The target, a DUF86 domain-containing protein from the Parcubacteria group: MNRSNGMSHEFIEKKLEQVRVLLGELDTLLKKPFDAFEKEFVTVRAAERNFQLIVDLASDCNTHILMELGHKTPDSYRQSFIELEKVGVLPRELTRILAESARLRNILVHEYDFEEDYKKFYDSAKEFSPAYRAYIRVLGAFLEKEQEI

The starting design, a 94-residue minibinder: NVFARAAAEPVTYEQLVQIIDTIYMAENGNSEEAYKQIAKDLKDPEKVEKYIKMYEAQLERLEKGTEPVESEDAAEGLKVLVKLAIAAGKKYQQ

Structure prediction before any mutation:
């Protein structure tokens, strides 16, 4: 019984490493006190871009796993996390946090940033970052489980 | 904070088993025997309390940096899972 697809695991592992790098960069950008963070336009944009990329890469991993398990492509980034919970890959409590991060990502992309609350983003991103480190650990354990025969 | 919001709804027996088994797999790898023992333990309210206390102690070690983990990244991820298990366990007891 072939329990693994070497290209499939490599695809996910590469995406997760990219997420880890982006999380490190995001954490560095968020180490500044909010007063300093909001005054540096380039820093704000870099943090928002890193956050968006993290969510997008994680959604790619989610969709890839779901398709390998024989499930349909999710309708949205948010749904991709929910579907992983339904199939037993993600615990519900972590899924709720990650699904909320996808909602914030959609707000950022839709570009009504003339009234964007930088403090809300800064605080939310600081809370979401550790949740994505948990996500990486959970998916890593899932991939190791799928390799066992 | 997001952790409090994540545990706002009632927690079922199955959800508590899921989060605790997830932590076990993240630390030790897959074990059907461990899953069965966790599922059995969590039917006993006194053992639910013992798991919560165990995770509270583990969280304290993780925050002090005295828990043996492979990396800081691994420790940060594990802290989140342990915090979620504590919150889920306490909500389940209600």
């Amino acid at each position: 019984m072939n329990r693994s697809n070497g290209m499939s695991h490599e695809f996910i592992e590469k995406k997760l490493e990219q997420v880890r790098v982006l999380l490190g960069e995001l954490d560095t950008l968020l180490k500044k006190p909010f007063d300093a963070f909001e005054k540096e336009f380039v820093t704000v944009r870099a943090a928002e871009r890193n956050f968006q990329l993290i969510v997008d890469l994680a959604s790619d991993c989610n969709t890839h796993i779901l398709m390998e398990l024989g499930h349909k492509t999710p309708d949205s980034y948010r749904q991709s996390f929910i579907e992983l919970e339904k199939v037993g890959v993600l615990p519900r409590e972590l899924t709720r946090i990650l699904a909320e991060s996808a909602r914030l990502r959609n707000i950022l992309v839709h570009e009504y940033d003339f009234e964007e609350d930088y403090k809300k983003f800064y605080d939310s991103a600081k809370e979401f970052s550790p949740a994505y480190r948990a996500y990486i650990r959970v998916l890593g354990a899932f991939l190791e489980k799928e390799q066992e025969i | 904070n997001v952790f409090a919001r994540a545990a706002a709804e009632p927690v079922t027996y199955e959800q508590l088993v899921q989060i605790i088994d997830t932590i076990y797999m993240a630390e030790n790898g897959n074990s059907e025997e461990a899953y069965k023992q966790i599922a059995k333990d969590l039917k006993d309210p006194e053992k639910v309390e013992k798991y919560i206390k165990m995770y509270e102690a583990q969280l304290e070690r993780l925050e002090k940096g005295t828990e043996p983990v492979e990396s800081e990244d691994a420790a940060e991820g594990l802290k989140v899972l342990v915090k979620l298990a504590i919150a889920a366990g306490k909500k389940y007891q209600q």

The site was mostly helical, with a nonpolar floor formed by target P91, L94, I97, A134 and V138, and a charged rim that included R92, E93, R96, E127, R133, R137 and K145. The binder covered it mainly with helices 1, 2 and 5. All structures and changes in binding here were predicted, not measured. Every mutation was in the binder, and the starting design served as the first lead.

Step 1 combined V to S at position 2, Q to K at position 15 and I to E at position 19. The valine had touched target I97, E127 and F128, the glutamine R92, and the isoleucine P91. With these present, the predicted hold loosened greatly, and no reliable pose emerged. Lost nonpolar packing or a lysine facing target R92 could have been responsible.

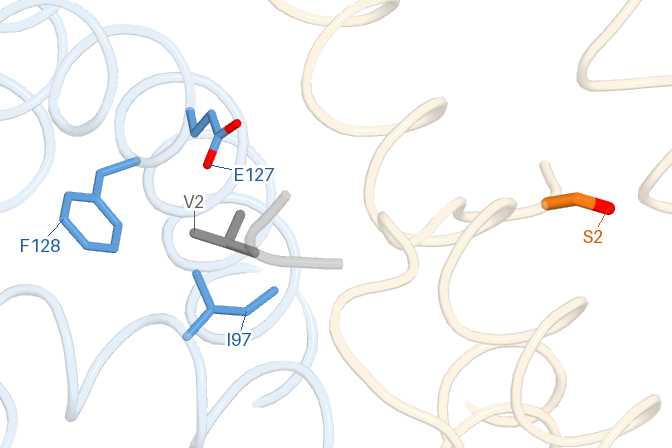
V to S at position 2, laid onto the earlier pose, with the old side chain gray, the new one orange, and target I97, E127 and F128 blue. Throughout, dashed lines are the polar contacts of just the one model drawn; the description keeps to bonds found in a majority of the models.

Step 2 paired E to Y at position 9 with L to M at position 78. The loop glutamate had formed salt bridges with target R92 and R96, while the leucine grazed R137. The swap left an about equally good binder in the model. Binder Y9 rested on target R96 and binder M78 on target R137, so packing may have offset the lost charge pairs. Neither was kept.

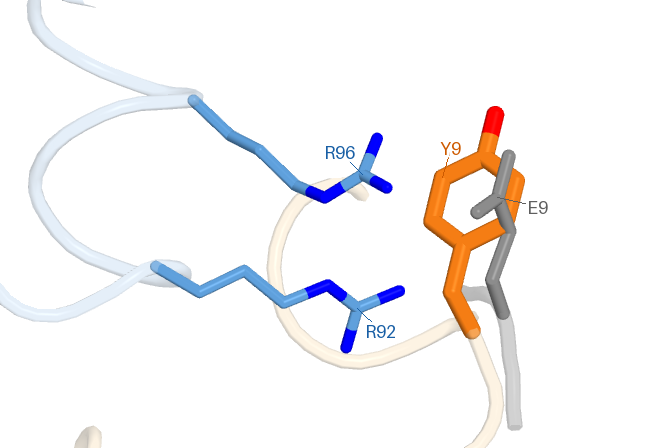
E to Y at position 9, beside target R92 and R96.

Step 3 made E to S at position 9 and L to V at position 81, replacing that same glutamate and a helix 5 leucine seated on target A134 and V138. This was expected to weaken the complex severely, and the binder could not be placed with confidence. Both shorter side chains probably fell short of their partners.

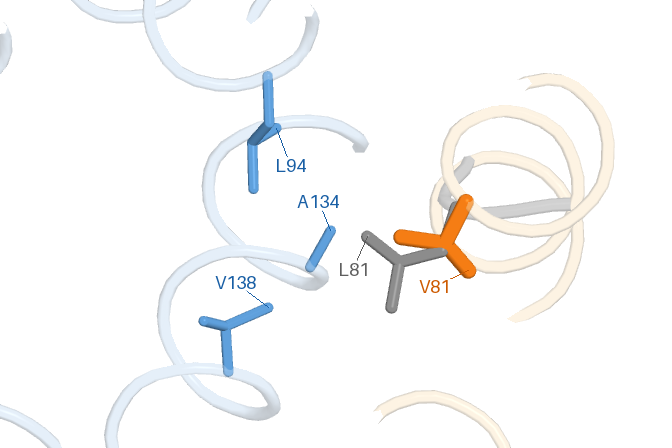
L to V at position 81, with target L94, A134 and V138.

Step 4 introduced D to Y at position 73 and E to Y at position 76, in helix 5. The aspartate had paired with target R20 and R133, and the glutamate lay against R133. The variant was expected to bind less tightly. Its pose changed, with the first tyrosine meeting target L29, K32, E40 and T43, and the second T28 and L29. The acidic pair may have helped position the helix.

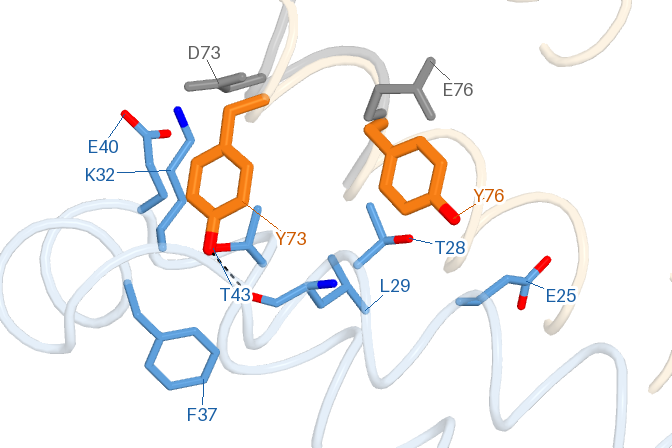
D to Y at position 73 and E to Y at position 76, with the old binder laid onto the new pose near target T28, L29, K32, E40 and T43.

Step 5 brought N to S at position 1 and A to V at position 26. The asparagine had brushed target E127, and the helix 2 alanine touched R137. Against the current lead, the pair was predicted to bind far better, and both were carried forward. The serine still only brushed its partner, but the valine reached target V138 as well as R137. Binder M25 and A74 also settled onto target A141 and R137, respectively. Fuller packing seemed the likely reason, though neither mutation was tested alone.

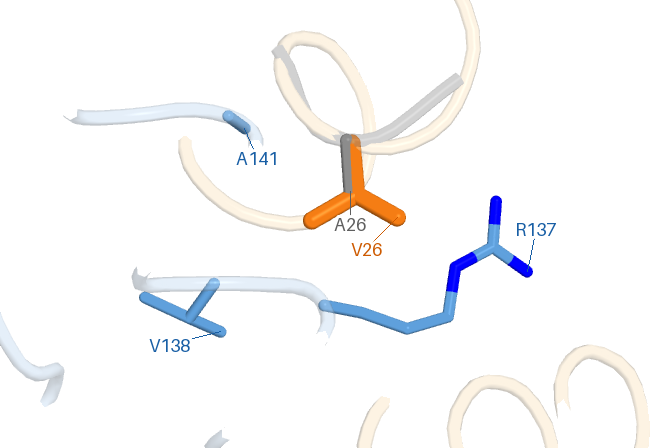
A to V at position 26, with target R137, V138 and A141.

Step 6 tried D to N at position 73, which had a salt bridge to target R133, and L to N at position 84, which lay on target E93, L94 and I97. The computed grip loosened sharply, leaving no dependable pose. The amides presumably sacrificed both a charge pair and a hydrophobic contact.

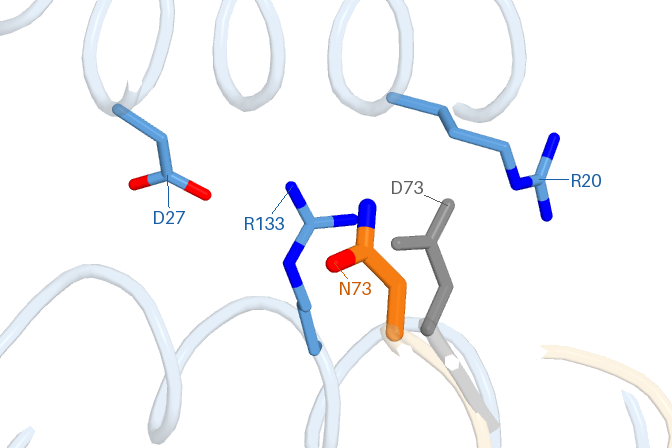
D to N at position 73, laid onto the earlier pose near target R20, D27 and R133.

Step 7 was N to Y at position 30, a loop residue lying against target K145. Swapping in tyrosine gave a stronger predicted binder, which became the current lead. The partner stayed the same, but the ring probably offered a broader surface for the lysine's long side chain.

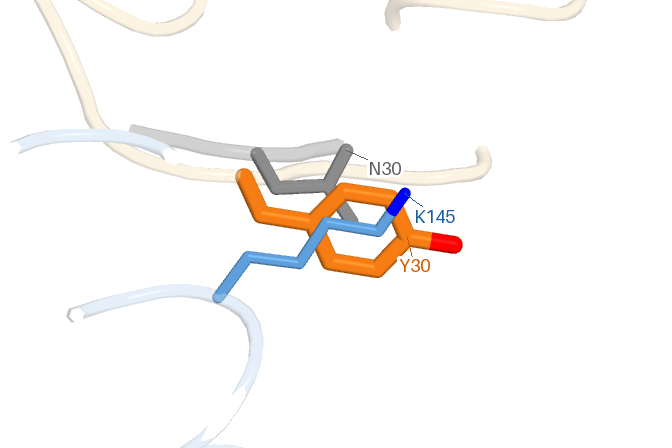
N to Y at position 30, beside target K145.

Step 8 joined V to I at position 2, by then only skimming target E100, with A to G at position 74, which rested on target R137. The complex was expected to be about as stable, and the lead stood. The isoleucine engaged target I97, E127 and F128, while target R137 lost the alanine's packing and a salt bridge from binder E70. Gain and loss may have cancelled.

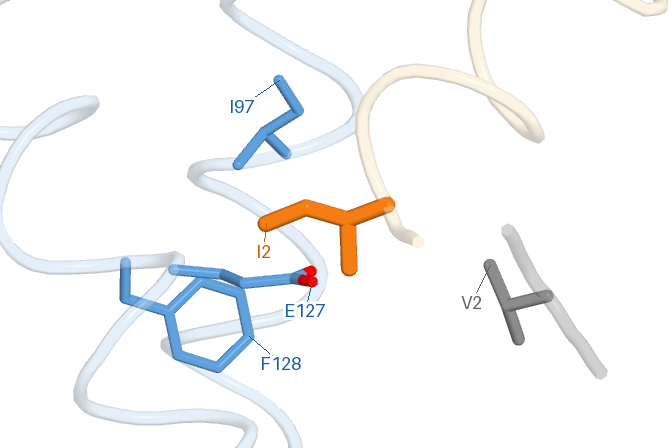
V to I at position 2, with the old binder laid onto the new pose by target I97, E127 and F128.

Step 9 made V to W at position 26 and Y to Q at position 30. The valine had packed against target R137 and V138, the tyrosine against K145. The variant was expected to bind far less tightly and had no convincing pose. Tryptophan may have been too bulky, with the missing tyrosine ring adding to the cost.

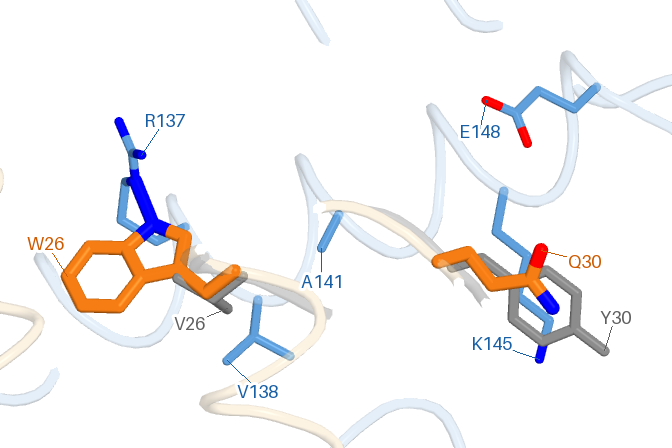
V to W at position 26 and Y to Q at position 30, with target R137, V138, A141 and K145.

Step 10 changed helix 5 with A to W at position 74, L to E at position 81 and L to F at position 84. The alanine had touched target R137, and the leucines covered the floor around target L94, I97, A134 and V138. Compared with the current lead, modelled binding was far worse, with no trustworthy pose. Burying a charge and crowding in two rings were both plausible causes.

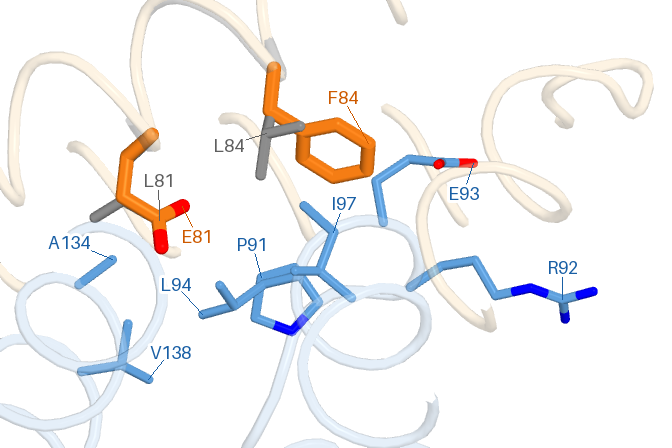
L to E at position 81 and L to F at position 84, laid onto the earlier pose by target L94, I97, A134 and V138.

Step 11 paired Q to K at position 18 with Y to N at position 30. The glutamine had touched target P91 and hydrogen-bonded to the L90 backbone, and the tyrosine lay on target K145. The predicted hold stayed about level, so neither was kept. The new lysine bonded to the backbone of target G88 and the asparagine still met K145, while binder E9 lost its bridge to target R92. Since tyrosine had earlier beaten asparagine, the lysine may have made up the difference.

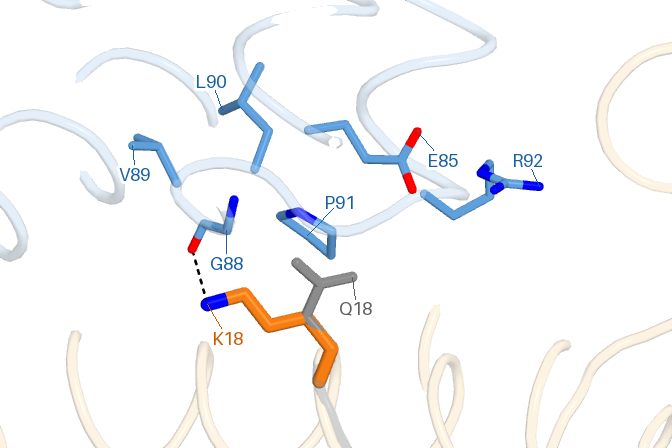
Q to K at position 18, with target G88, L90 and P91.

Step 12 combined E to D at position 9, Q to T at position 18 and E to V at position 70. The loop glutamates had paired with target R92 and R137, and the glutamine met target L90 and P91. These swaps left a much weaker predicted binder that could not be reliably placed. Shorter reach and a lost charge probably undid those polar links.

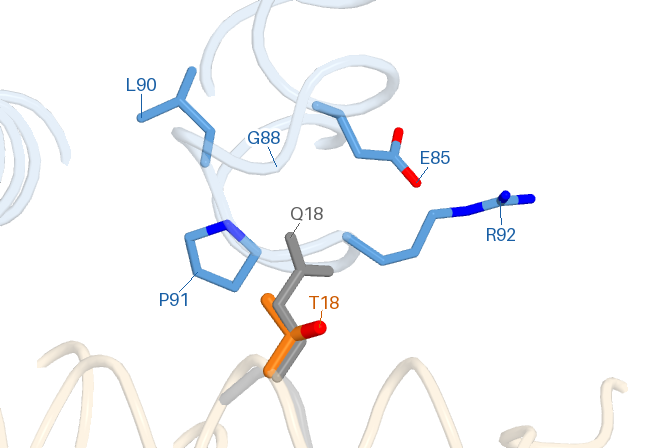
Q to T at position 18, laid onto the earlier pose near target G88, L90 and P91.

Step 13 made Q to K at position 18 and I to L at position 19, helix 2 neighbours that both touched target P91. They were expected to strengthen the complex, and both entered the lead. The lysine again found the backbone of target G88, and the leucine reached E93 as well as P91. Either could have improved the fit around this target loop.

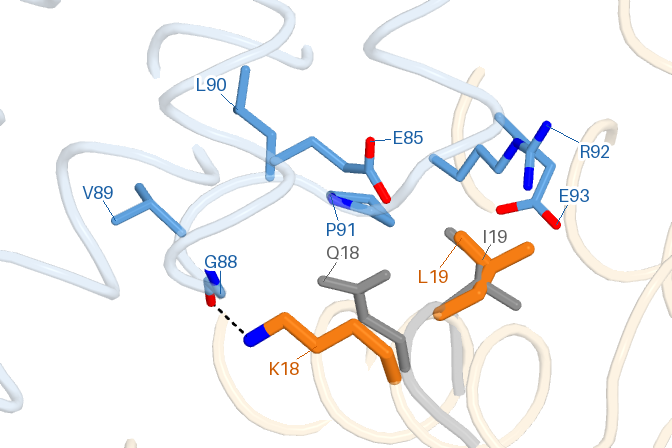
Q to K at position 18 and I to L at position 19, with target G88, P91 and E93.

Step 14 was T to V at position 22, which sat against target P91 and V138. The binder was expected to bind about as tightly, and threonine stayed. The similarly shaped valine made the same contacts, suggesting that the hydroxyl mattered little.

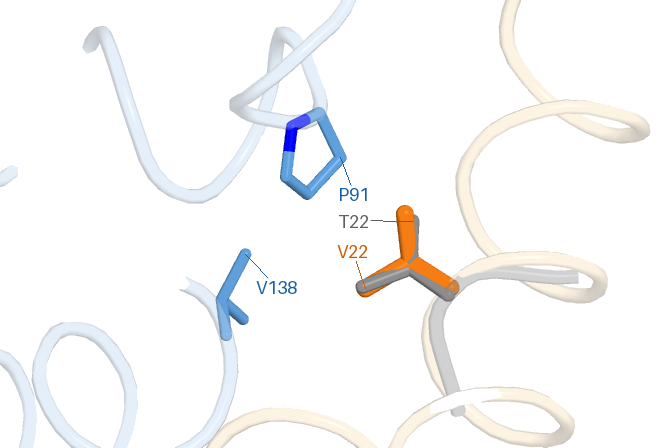
T to V at position 22, with target P91 and V138.

Step 15 tried Q to M at position 15, which leaned on target R92, and E to M at position 76, which grazed target P130 and R133. The variant bound about as well as the current lead in the model and was set aside. The methionines packed against target R92 and R133, but binder D73 lost its packing on the latter, perhaps an even trade.

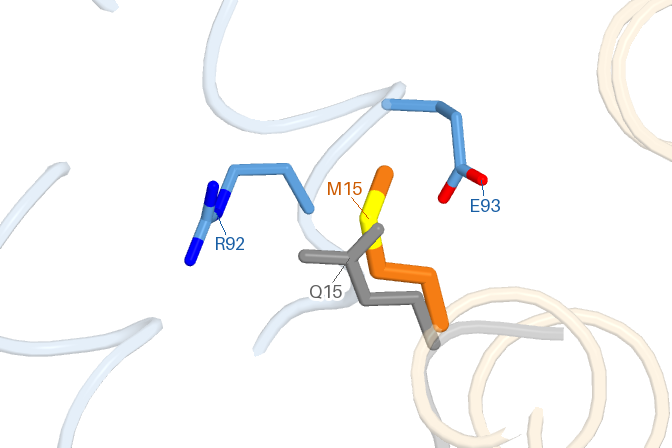
Q to M at position 15, beside target R92 and E93.

Step 16 introduced E to K at position 9, then paired with target R96, and G to R at position 77, which lightly touched target P130, R133 and A134. With both present, the predicted hold slackened drastically, and no clear pose remained. The lysine likely faced repulsion from the target's arginines, and the new arginine probably lacked room.

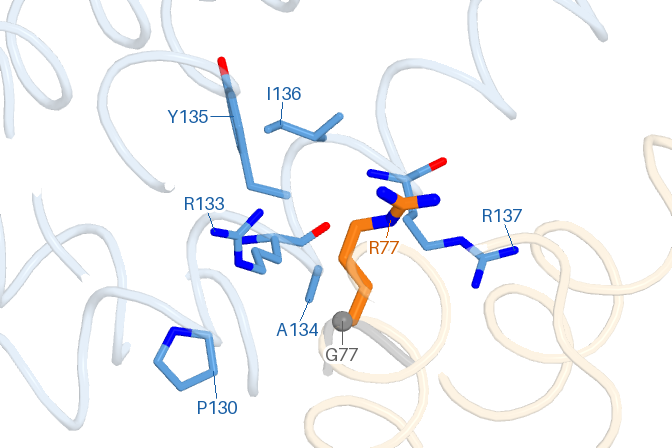
G to R at position 77, laid onto the earlier pose by target P130, R133, A134 and R137.

Step 17 was Q to E at position 15, where the glutamine lay against target R92. The exchange gave a far weaker computed binder. Glutamate formed a salt bridge with target R92 but sat close to target E93, and binder D73 and A74 lost contacts with target R133 and R137. Repulsion between the acids may have outweighed the bridge, consistent with neutral methionine being tolerated.

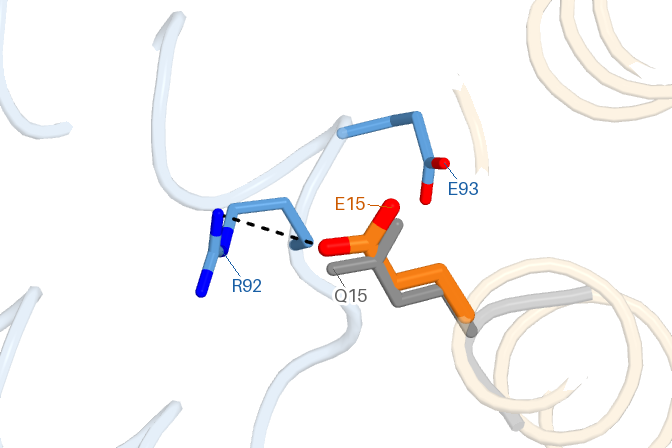
Q to E at position 15, beside target R92 and E93.

Step 18 combined A to V at position 6, K to E at position 40 and K to A at position 91. The helix 1 alanine had just reached target E93, R96 and I97, and neither lysine made steady contact. The set was expected to strengthen the complex and was kept. The valine packed against target E93 and R96. Binder S1 and F3 gained hydrogen bonds to target E127, while binder V2 and E9 lost some packing. Helix 1 may have seated better, although the other two mutations, still off the interface, could have helped through overall charge.

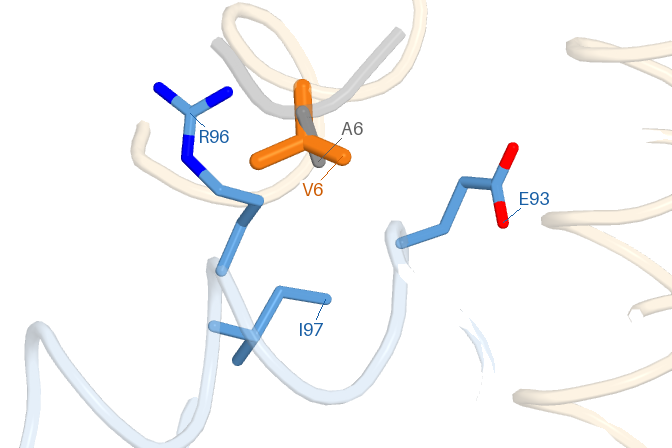
A to V at position 6, with target E93, R96 and I97.

The best design, predicted to bind far better than the start, carried S1, V6, K18, L19, V26, Y30, E40 and A91: SVFARVAAEPVTYEQLVKLIDTIYMVENGYSEEAYKQIAEDLKDPEKVEKYIKMYEAQLERLEKGTEPVESEDAAEGLKVLVKLAIAAGKAYQQ

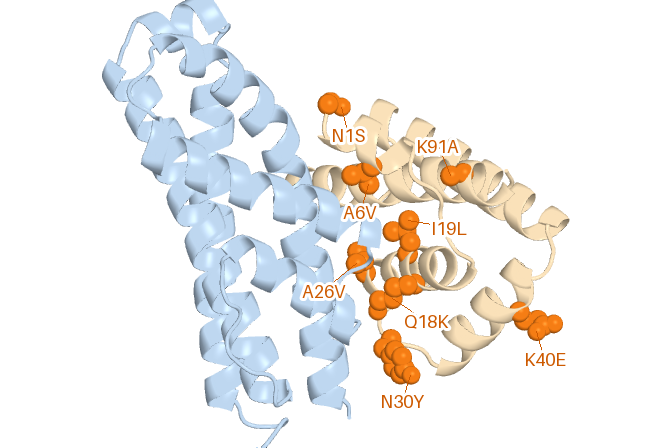
The final complex, with the target pale blue, the binder pale orange and the side chains that differ from the start as orange spheres.

For this target, the predictions favored a nonpolar core of moderate size: binder L19 and V26 on helix 2 and V80, L81 and L84 on helix 5, with threonine or valine at 22. Binder V2, F3 and V6 extended that surface around target I97. At the edges, they favored binder K18 reaching the target's loop backbone, Y30 against target K145, a neutral residue at 15, and acids at 9 and 73 facing the target's arginines, though tyrosine was tolerated at 9.

The clearest thing to avoid was glutamate at binder position 15. On the less certain evidence of combined mutations, the predictions also disfavored polar or charged residues at 19, 81 and 84, a shorter side chain at 81, a short or positive one at 9, and very bulky ones at 26, 74 and 77.